# Substitutions in a minibinder against a Domibacillus Ig-like protein

The target is a bacterial Ig-like domain-containing protein from Domibacillus.

Target sequence: MIKPFIQLAAVLIFLTGCQPEEQTVEMEKAPLQQLDSEENGLSISLRKVTDSELTIVIQNGRNIDFTYGRPFRIEQRIDNVWYVLPFNEDGSAFEDIKLLAGPRKQTIETVSLSQLADPLVPGDYRIVKSFSAFSINEQGAGVDGEAFWLAAPFKKEAIRSE

Starting binder sequence: MKENKVFIIVPKKGDEDHSRLVEVSKKHAKEFEKRLEKFIKEVGKFYKRAYITSKEEYEEVLKIIKEIKEEEKQ

The two are predicted to dock like this:
């Protein structure tokens, strides 16, 4: 038996065993794994995905107002677990504002992906936002309901010259 | 629940679906209303609506909101 054959088998074993270390950055698991795209008569979905932004649709099927803000999360599904994508240094600062999703109305929002620390790679994602039912009492003061979270899934495709 | 006054800021005519809701404490509401006076176009039963006609006006209103919110924190 010539040693070149054994040497070739050993090289193949090394090649299969010498996969690079994948994990250089710890990813934080999403605090809520199970999220719906619809709750309390309010729904969220993706209309458009580009390299730099998302266009989302907020559909209010109720006769009441809902409020929401600028804050969002992008989460990635890896092996059936959702992980929170980090923002860059300035990307996690949001203005403290309230927006309205009016009764029986559709609201279209654009969300910038430039706030993320890194561009999206191909994969499975969701955008996550918080909402509250909103009303005005007899004294004219605003009353917020309990906050709830909605997620809209989307895919990021590989960039191809076709 | 504290009594706040509600203002609705319409950033562009015909774009009510992107309206911003601003809640101002009773203590600061009179000052806020005075600073927004030229933008207030409708007075409703429970809130006032301010309509914006330009991007520059919208940035001015955002500055006023920020300043009022900082005063509320003091």
């Amino acid at each position: 038996m010539i040693k070149p054959f054994i040497q070739l088998a050993a090289v193949l074993i090394f090649l299969t065993g010498c996969q690079p270390e994948e994990q250089t950055v710890e990813m934080e698991k999403a605090p809520l794994q199970q999220l719906d795209s619809e709750e309390n008569g309010l729904s969220i979905s993706l209309r458009k995905v580009t390299d730099s932004e998302l266009t989302i649709v907020i559909q209010n099927g109720r006769n009441i107002d809902f409020t929401y803000g600028r804050p969002f999360r992008i989460e990635q599904r890896i092996d059936n677990v959702w992980y929170v994508l980090p923002f860059n240094e300035d990307g996690s600062a949001f203005e403290d504002i309230k927006l309205l999703a009016g009764p029986r109305k559709q609201t279209i929002e654009t969300v910038s992906l430039s706030q993320l620390a890194d561009p999206l790679v191909p994969g499975d994602y969701r955008i996550v936002k918080s909402f509250s039912a909103f009303s005005i009492n007899e004294q004219g003061a605003g009353v917020d309901g309990e906050a709830f979270w909605l997620a809209a899934p989307f895919k990021k495709e590989a960039i191809r010259s076709e | 629940m504290k009594e706040n006054k509600v203002f609705i800021i319409v950033p562009k005519k015909g774009d009510e679906d992107h309206s911003r809701l601003v809640e101002v404490s009773k203590k600061h509401a009179k000052e806020f209303e005075k600073r927004l006076e030229k933008f207030i176009k409708e007075v409703g039963k429970f809130y006032k609506r301010a309509y914006i006609t330009s991007k520059e006006e919208y940035e001015e209103v955002l500055k006023i909101i920020k300043e009022i919110k900082e005063e509320e924190k003091q």

All structures and binding outcomes described here are computed predictions, and none comes from an experiment.

## V6L + D17T + L21M

Binder V6, in strand 1, grazes the target around F134 and I136. In strand 2, D17 rests on target K105, while L21 shares a backbone hydrogen bond with target K98 and packs against K98, L100 and F134. The variant ranks worse than the starting design, which remains the incumbent, or best design so far. No reliable binding arrangement emerges to explain why.

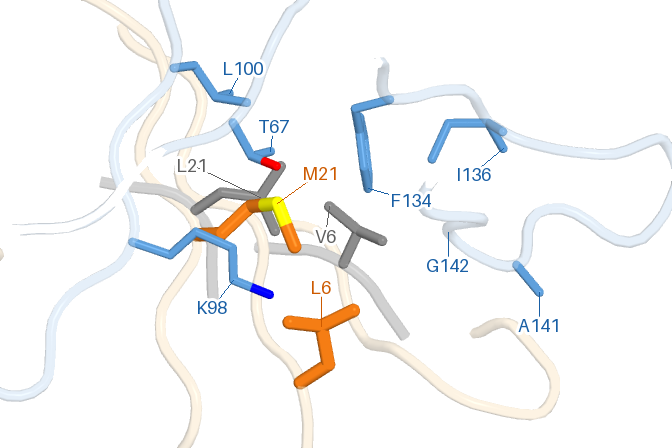
L21M and V6L, with old side chains in gray, new ones in orange, and target residues including K98, L100 and F134 in blue. Dashes in these pictures mark polar contacts in a single prediction; the description keeps to bonds found in a majority of the models.

## K5L + D17Q

K5 in binder strand 1 only brushes target G140, and D17 lies against target K105. The predicted effect is negative. The complex cannot be modelled with confidence, leaving the role of either lost charge unknown.

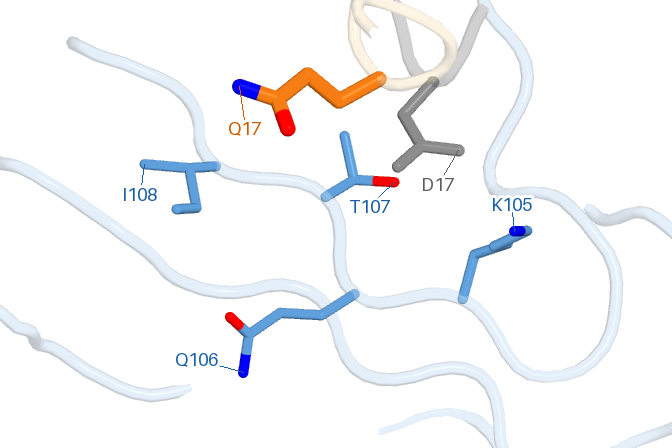
D17Q with target K105, Q106, T107 and I108.

## M1F + L21D

The binder's terminal M1 makes no lasting contact, whereas L21 meets target K98, L100 and F134. Predicted affinity is lower for this pair. The new contacts are uncertain, but a carboxylate would plausibly be costly against such a nonpolar patch.

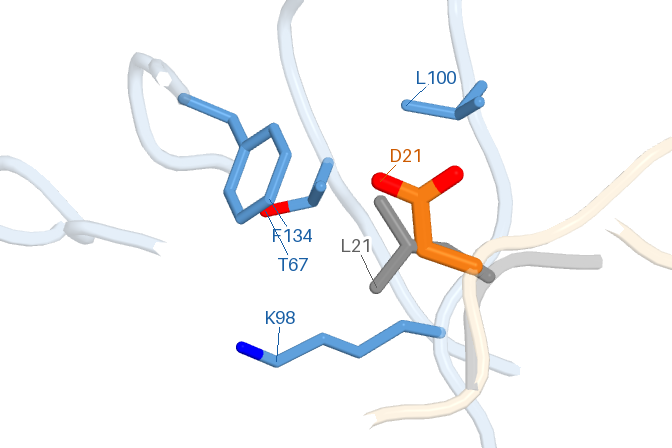
L21D, overlaid on the incumbent's pose, with target K98, L100 and F134.

## I8E + E23G + F46Y

Binder I8 in strand 1 touches target L100, E23 in strand 2 forms a salt bridge with target K98, and loop residue F46 leans on target I136. The combination is predicted to be damaging and yields no dependable pose. Placing a charge beside a leucine and removing a salt bridge are both possible causes.

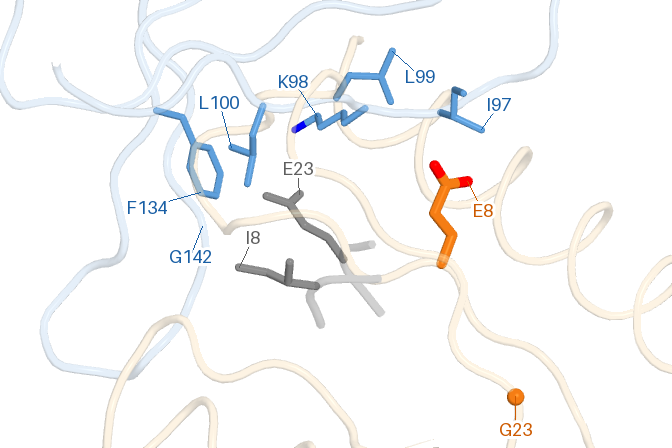
E23G and I8E, superimposed on the incumbent's pose, with target K98, L100 and F134.

## E3N + K5T + Y47I

Binder loop residues E3 and Y47 contact target Q139 and I136 respectively, while K5 skims target G140. These substitutions are expected to reduce affinity. With the binder's placement unresolved, no single one can be blamed.

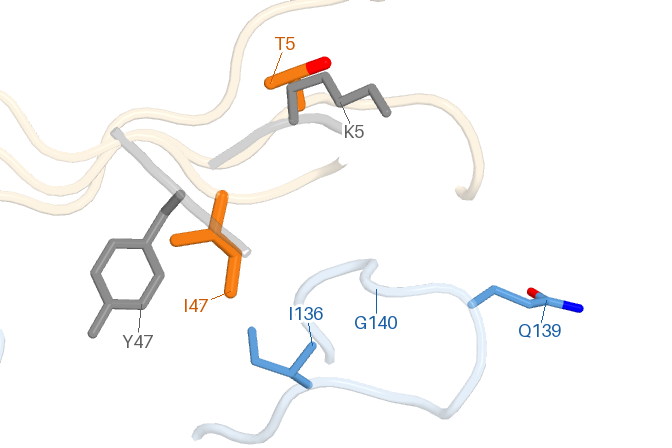
Y47I and K5T with target I136, Q139 and G140.

## L21T + F46Y

This variant alters binder L21, which sits against target K98, L100 and F134, and binder F46, which touches target I136. It ranks worse, and its pose is uncertain. Threonine, shorter and more polar than leucine, may cover the nonpolar patch less well. The variant with methionine here also lost, so shape could matter too, although position 21 never changes alone.

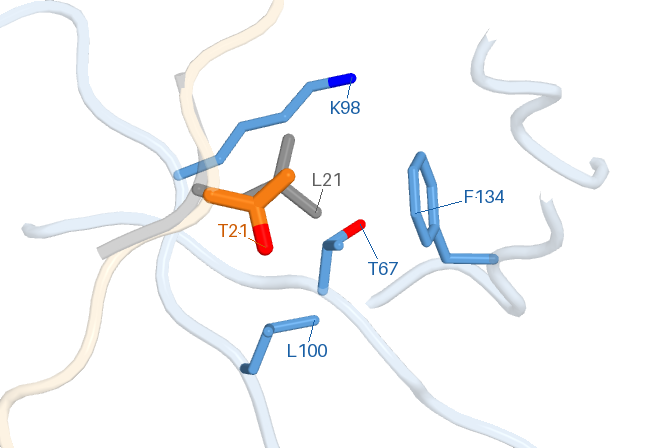
L21T, laid over the incumbent's pose, with target K98, L100 and F134.

## E3Q + H18L + S19W

Binder E3 touches target Q139. In strand 2, H18 hydrogen-bonds to the backbone of target I108, and S19 pairs its backbone with that of target L100. The predicted effect is negative. Leucine cannot make histidine's side-chain hydrogen bonds, but without a trustworthy model this explanation is tentative.

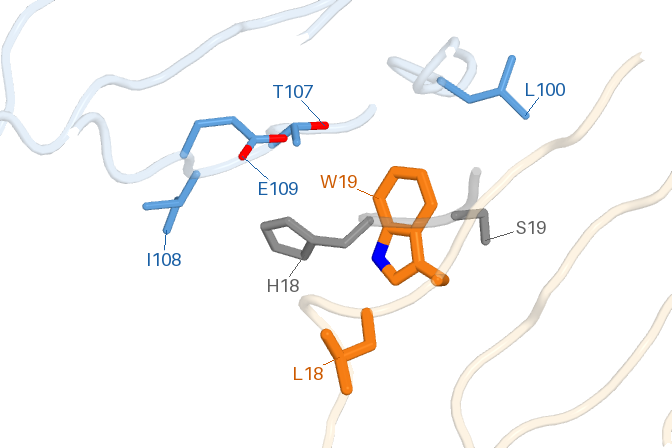
S19W and H18L, overlaid on the incumbent's pose, with target L100, I108 and E109.

## S19V + E23T

Binder S19 bonds to target L100 through the backbone, and E23 pairs with target K98 while lying near the like-charged target D144. Predicted affinity is lower after the exchange, and no clear pose results. Valine and threonine both favor strands, so strand propensity alone appears insufficient.

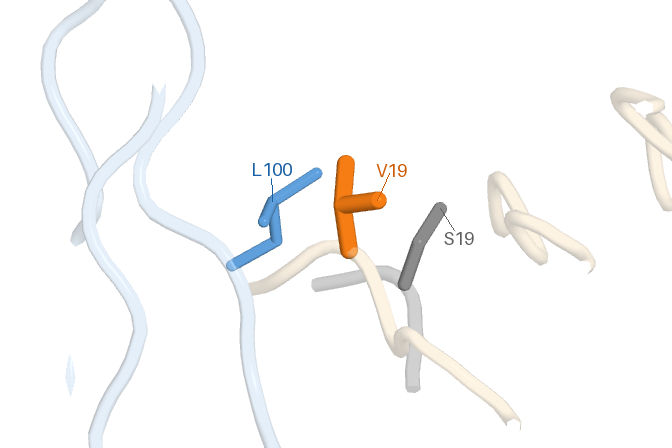
S19V with target L100.

## M1Y + N4T

Binder M1 has no stable partner, and N4 in strand 1 lightly touches target G140 and A141. The variant ranks worse. Its docking is uncertain, and the sparse original contacts do not explain the loss.

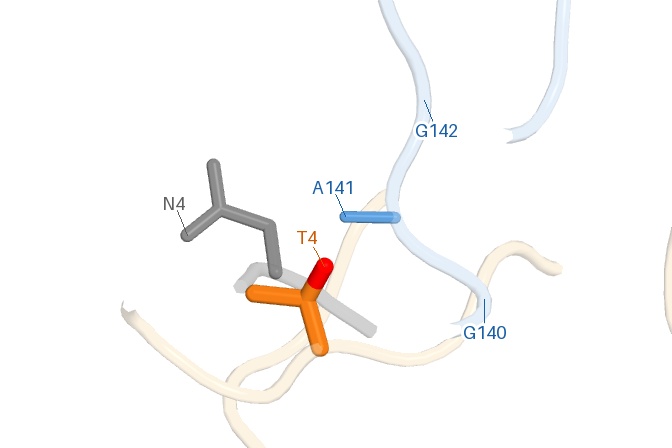
N4T with target G140, A141 and G142.

## D17E + E23P

Both substitutions fall in binder strand 2, where D17 meets target K105 and E23 forms its salt bridge with target K98. Together they are predicted to be damaging. No convincing complex is obtained, but proline removes the charge and lacks a backbone NH, which could disturb the strand.

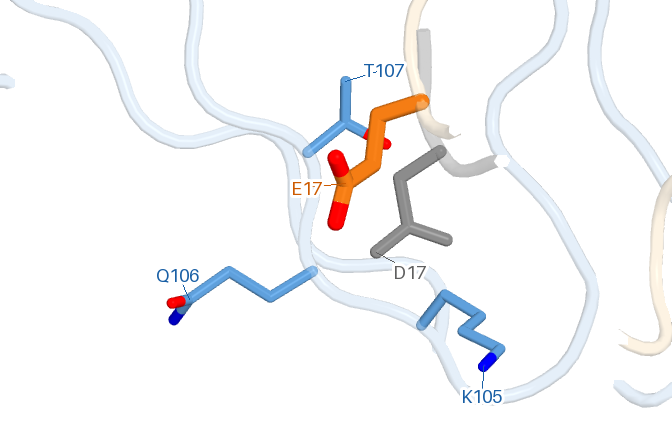
D17E with target K105, Q106 and T107.

## R20L + E23P

In binder strand 2, R20 forms a salt bridge with target E95, lies against target I97 and approaches the like-charged target R70. Binder E23 pairs with target K98. Replacing both is expected to reduce affinity. The new geometry is unresolved, and either the proline or the removal of the salt bridges could be responsible.

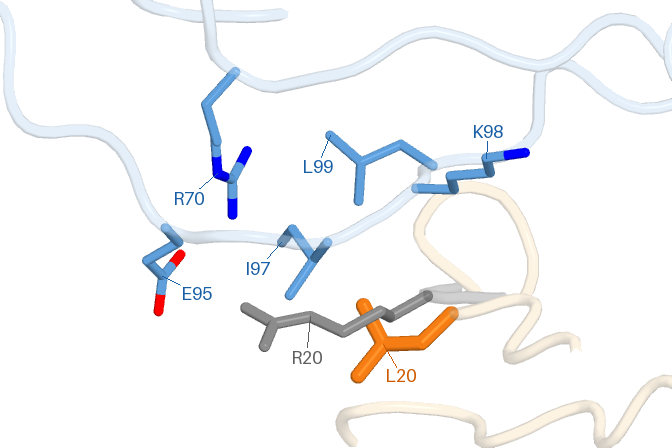
R20L with target R70, E95, I97 and L99.

## V6F + R20L

The incumbent is still the starting design. Here the replacement of binder R20, beside target R70, E95 and I97, accompanies a change at V6, which scarcely reaches target F134, I136 and G140 to G142. The variant ranks better and becomes the incumbent.

Binder F6 now packs against target F134, I136 and G142, and L20 against target L99. The pose shifts, with binder H18 gaining a hydrogen bond to target E109 and binder E23 losing its salt bridge. The aromatic ring probably fills space that valine leaves open, while leucine may relieve repulsion from target R70. Since R20L also occurs in a losing variant, its own contribution is unsettled.

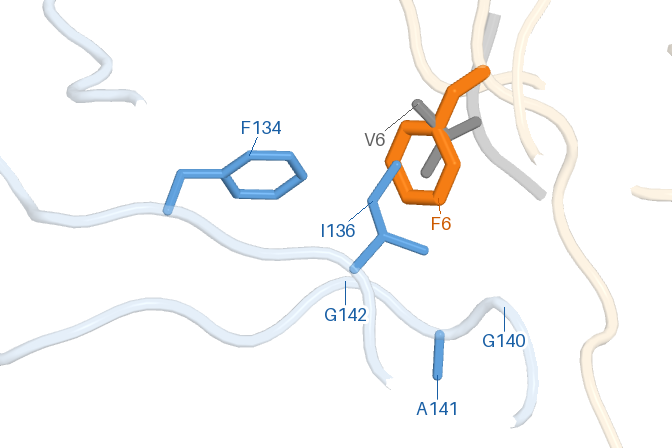
V6F with target F134, I136 and G142.

## L20P + L62G

Binder L20 rests on target L99, whereas L62 in helix 2 has no persistent target contact. Predicted affinity is far lower, and the binder has no well-defined placement. Proline may distort the binding strand, and glycine may destabilize the helix.

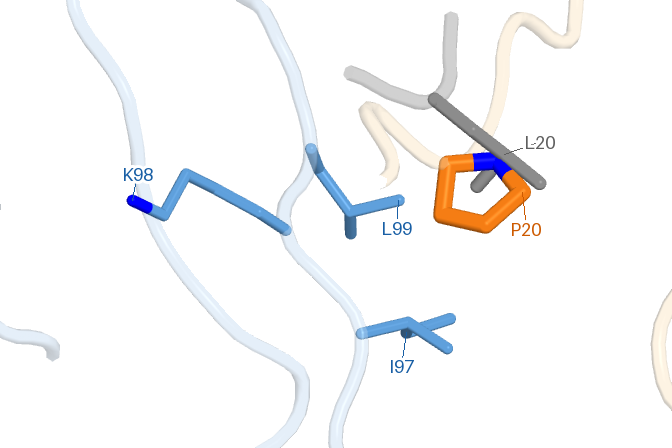
L20P, superimposed on the incumbent's pose, with target I97, K98 and L99.

## D15E + D17S + H18F

In the incumbent's shifted pose, binder loop residue D15 has no steady partner, and D17 packs against target I108 and pairs with its backbone. Binder H18 touches target L99 and hydrogen-bonds to target E109. The combination is predicted to be advantageous, and all three substitutions are carried forward.

Binder S17 keeps the backbone pairing and adds a hydrogen bond to the backbone of target I108, a residue that binder E15 just brushes. Binder F18 lies against target L99 and E109. Serine's short hydroxyl side chain seems suited to the nearby backbone, and the phenyl ring may repay histidine's lost hydrogen bond through packing.

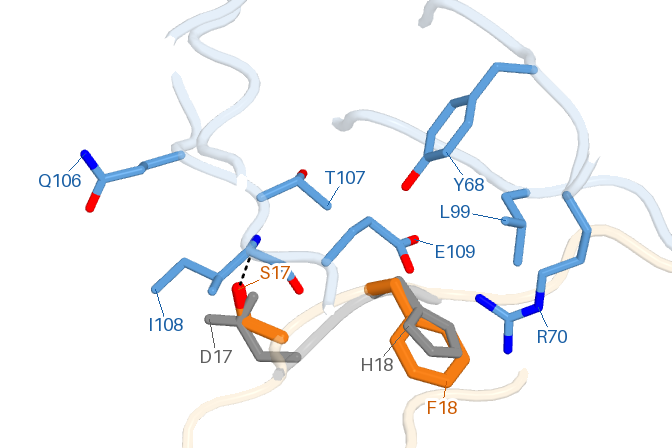
H18F and D17S with target L99, I108 and E109.

## N4G + E15Q + E16K

Binder N4 and E15 make glancing contact with target G140 and I108 respectively. E16, in strand 2, both packs against and hydrogen-bonds to target T110. The predicted effect is strongly negative.

Binder K16 hardly meets target T110, Q15 has no lasting contact, and S17 loses its hydrogen bonds to target I108. Binder G4 still grazes target G140, and F46 gains contact with target E138. Charge reversal at position 16 may loosen this end of the strand, though the other substitutions could contribute.

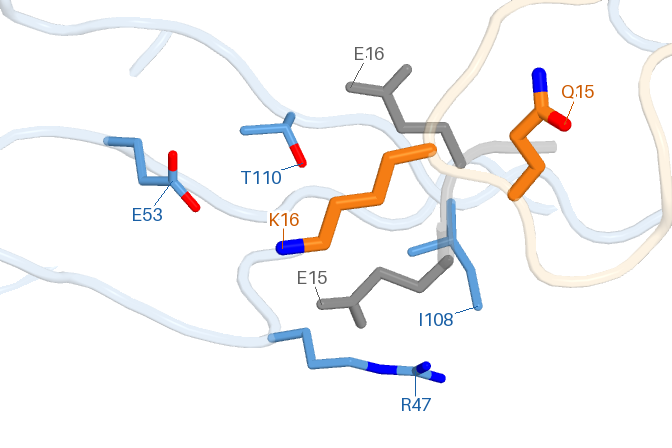
E16K and E15Q with target R47, E53, I108 and T110.

## P11V + S19N

Binder P11 in strand 1 makes no consistent target contact, and S19 has only its backbone bond to target L100. Predicted affinity is higher, making this the incumbent.

Binder N19 retains that bond and also packs against target L100, although S17 loses its additional hydrogen bond to target I108. Binder V11 gains no contact. The larger asparagine may improve the fit, while valine could help indirectly by regularizing strand 1.

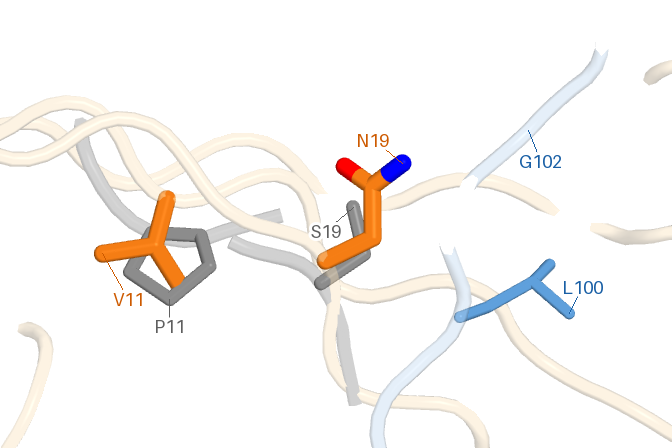
S19N and P11V with target L100 and G142.

## F6L + E16H

Binder F6 covers target F134, I136 and G142. Binder E16 now packs against target E109 and T110, hydrogen-bonding to the latter's backbone and side chain. The variant ranks far worse.

Binder L6 retains packing only with target I136, and H16 touches target I108 and T110 without hydrogen bonds. Weakening both a nonpolar and a polar anchor probably accounts for the drop, but their shares cannot be separated.

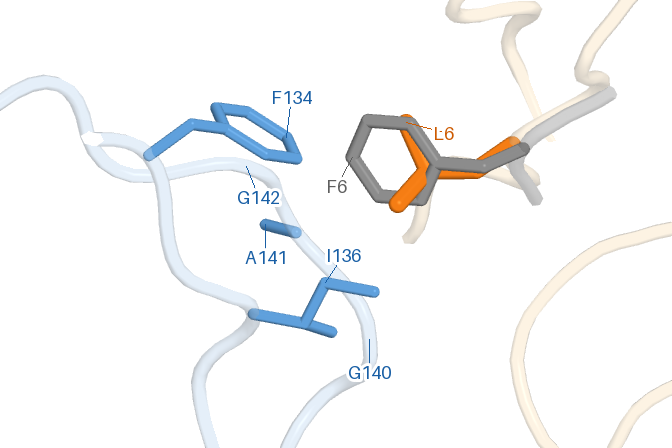
F6L with target F134, I136 and G142.

## The resulting design

The best design carries V6F + P11V + D15E + D17S + H18F + S19N + R20L. It ranks far better than the start, and its interface is predicted with confidence.

Final binder sequence: MKENKFFIIVVKKGEESFNLLVEVSKKHAKEFEKRLEKFIKEVGKFYKRAYITSKEEYEEVLKIIKEIKEEEKQ

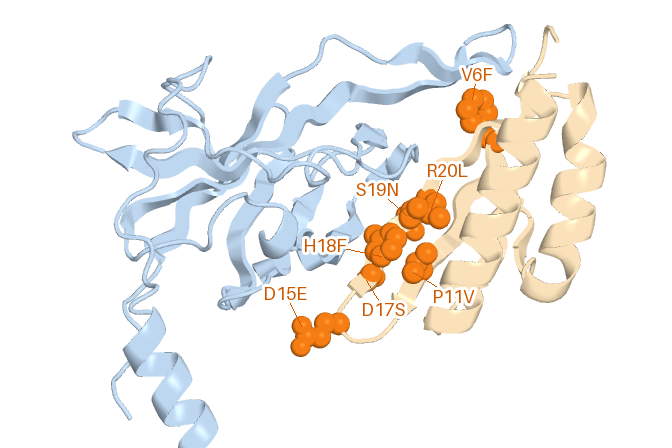
The final complex, with the target in pale blue, the binder in pale orange and side chains that differ from the start as orange spheres.

## What the target wants from a binder

The predictions favor a binder whose strand 2 pairs with the target backbone, joining binder positions 17, 19 and 21 to target I108, L100 and K98 respectively. Small polar serine suits position 17 and asparagine suits position 19. Glutamate at position 16 appears to secure the strand's end through hydrogen bonds to target T110, and binder Y58 in helix 2 adds a hydrogen bond to target R70.

Around this pairing, the predictions favor nonpolar side chains: an aromatic ring at binder position 6 against target F134, I136 and G142, and another at position 18 against target L99 and E109. Binder I8, L20 and L21 supply aliphatic packing across target I97 to L100.

The predictions disfavor variants with proline in strand 2, charged or polar replacements for binder I8 or L21, leucine at position 6, or lysine or histidine at position 16. Because every variant combines substitutions, each of these single-position preferences remains an inference.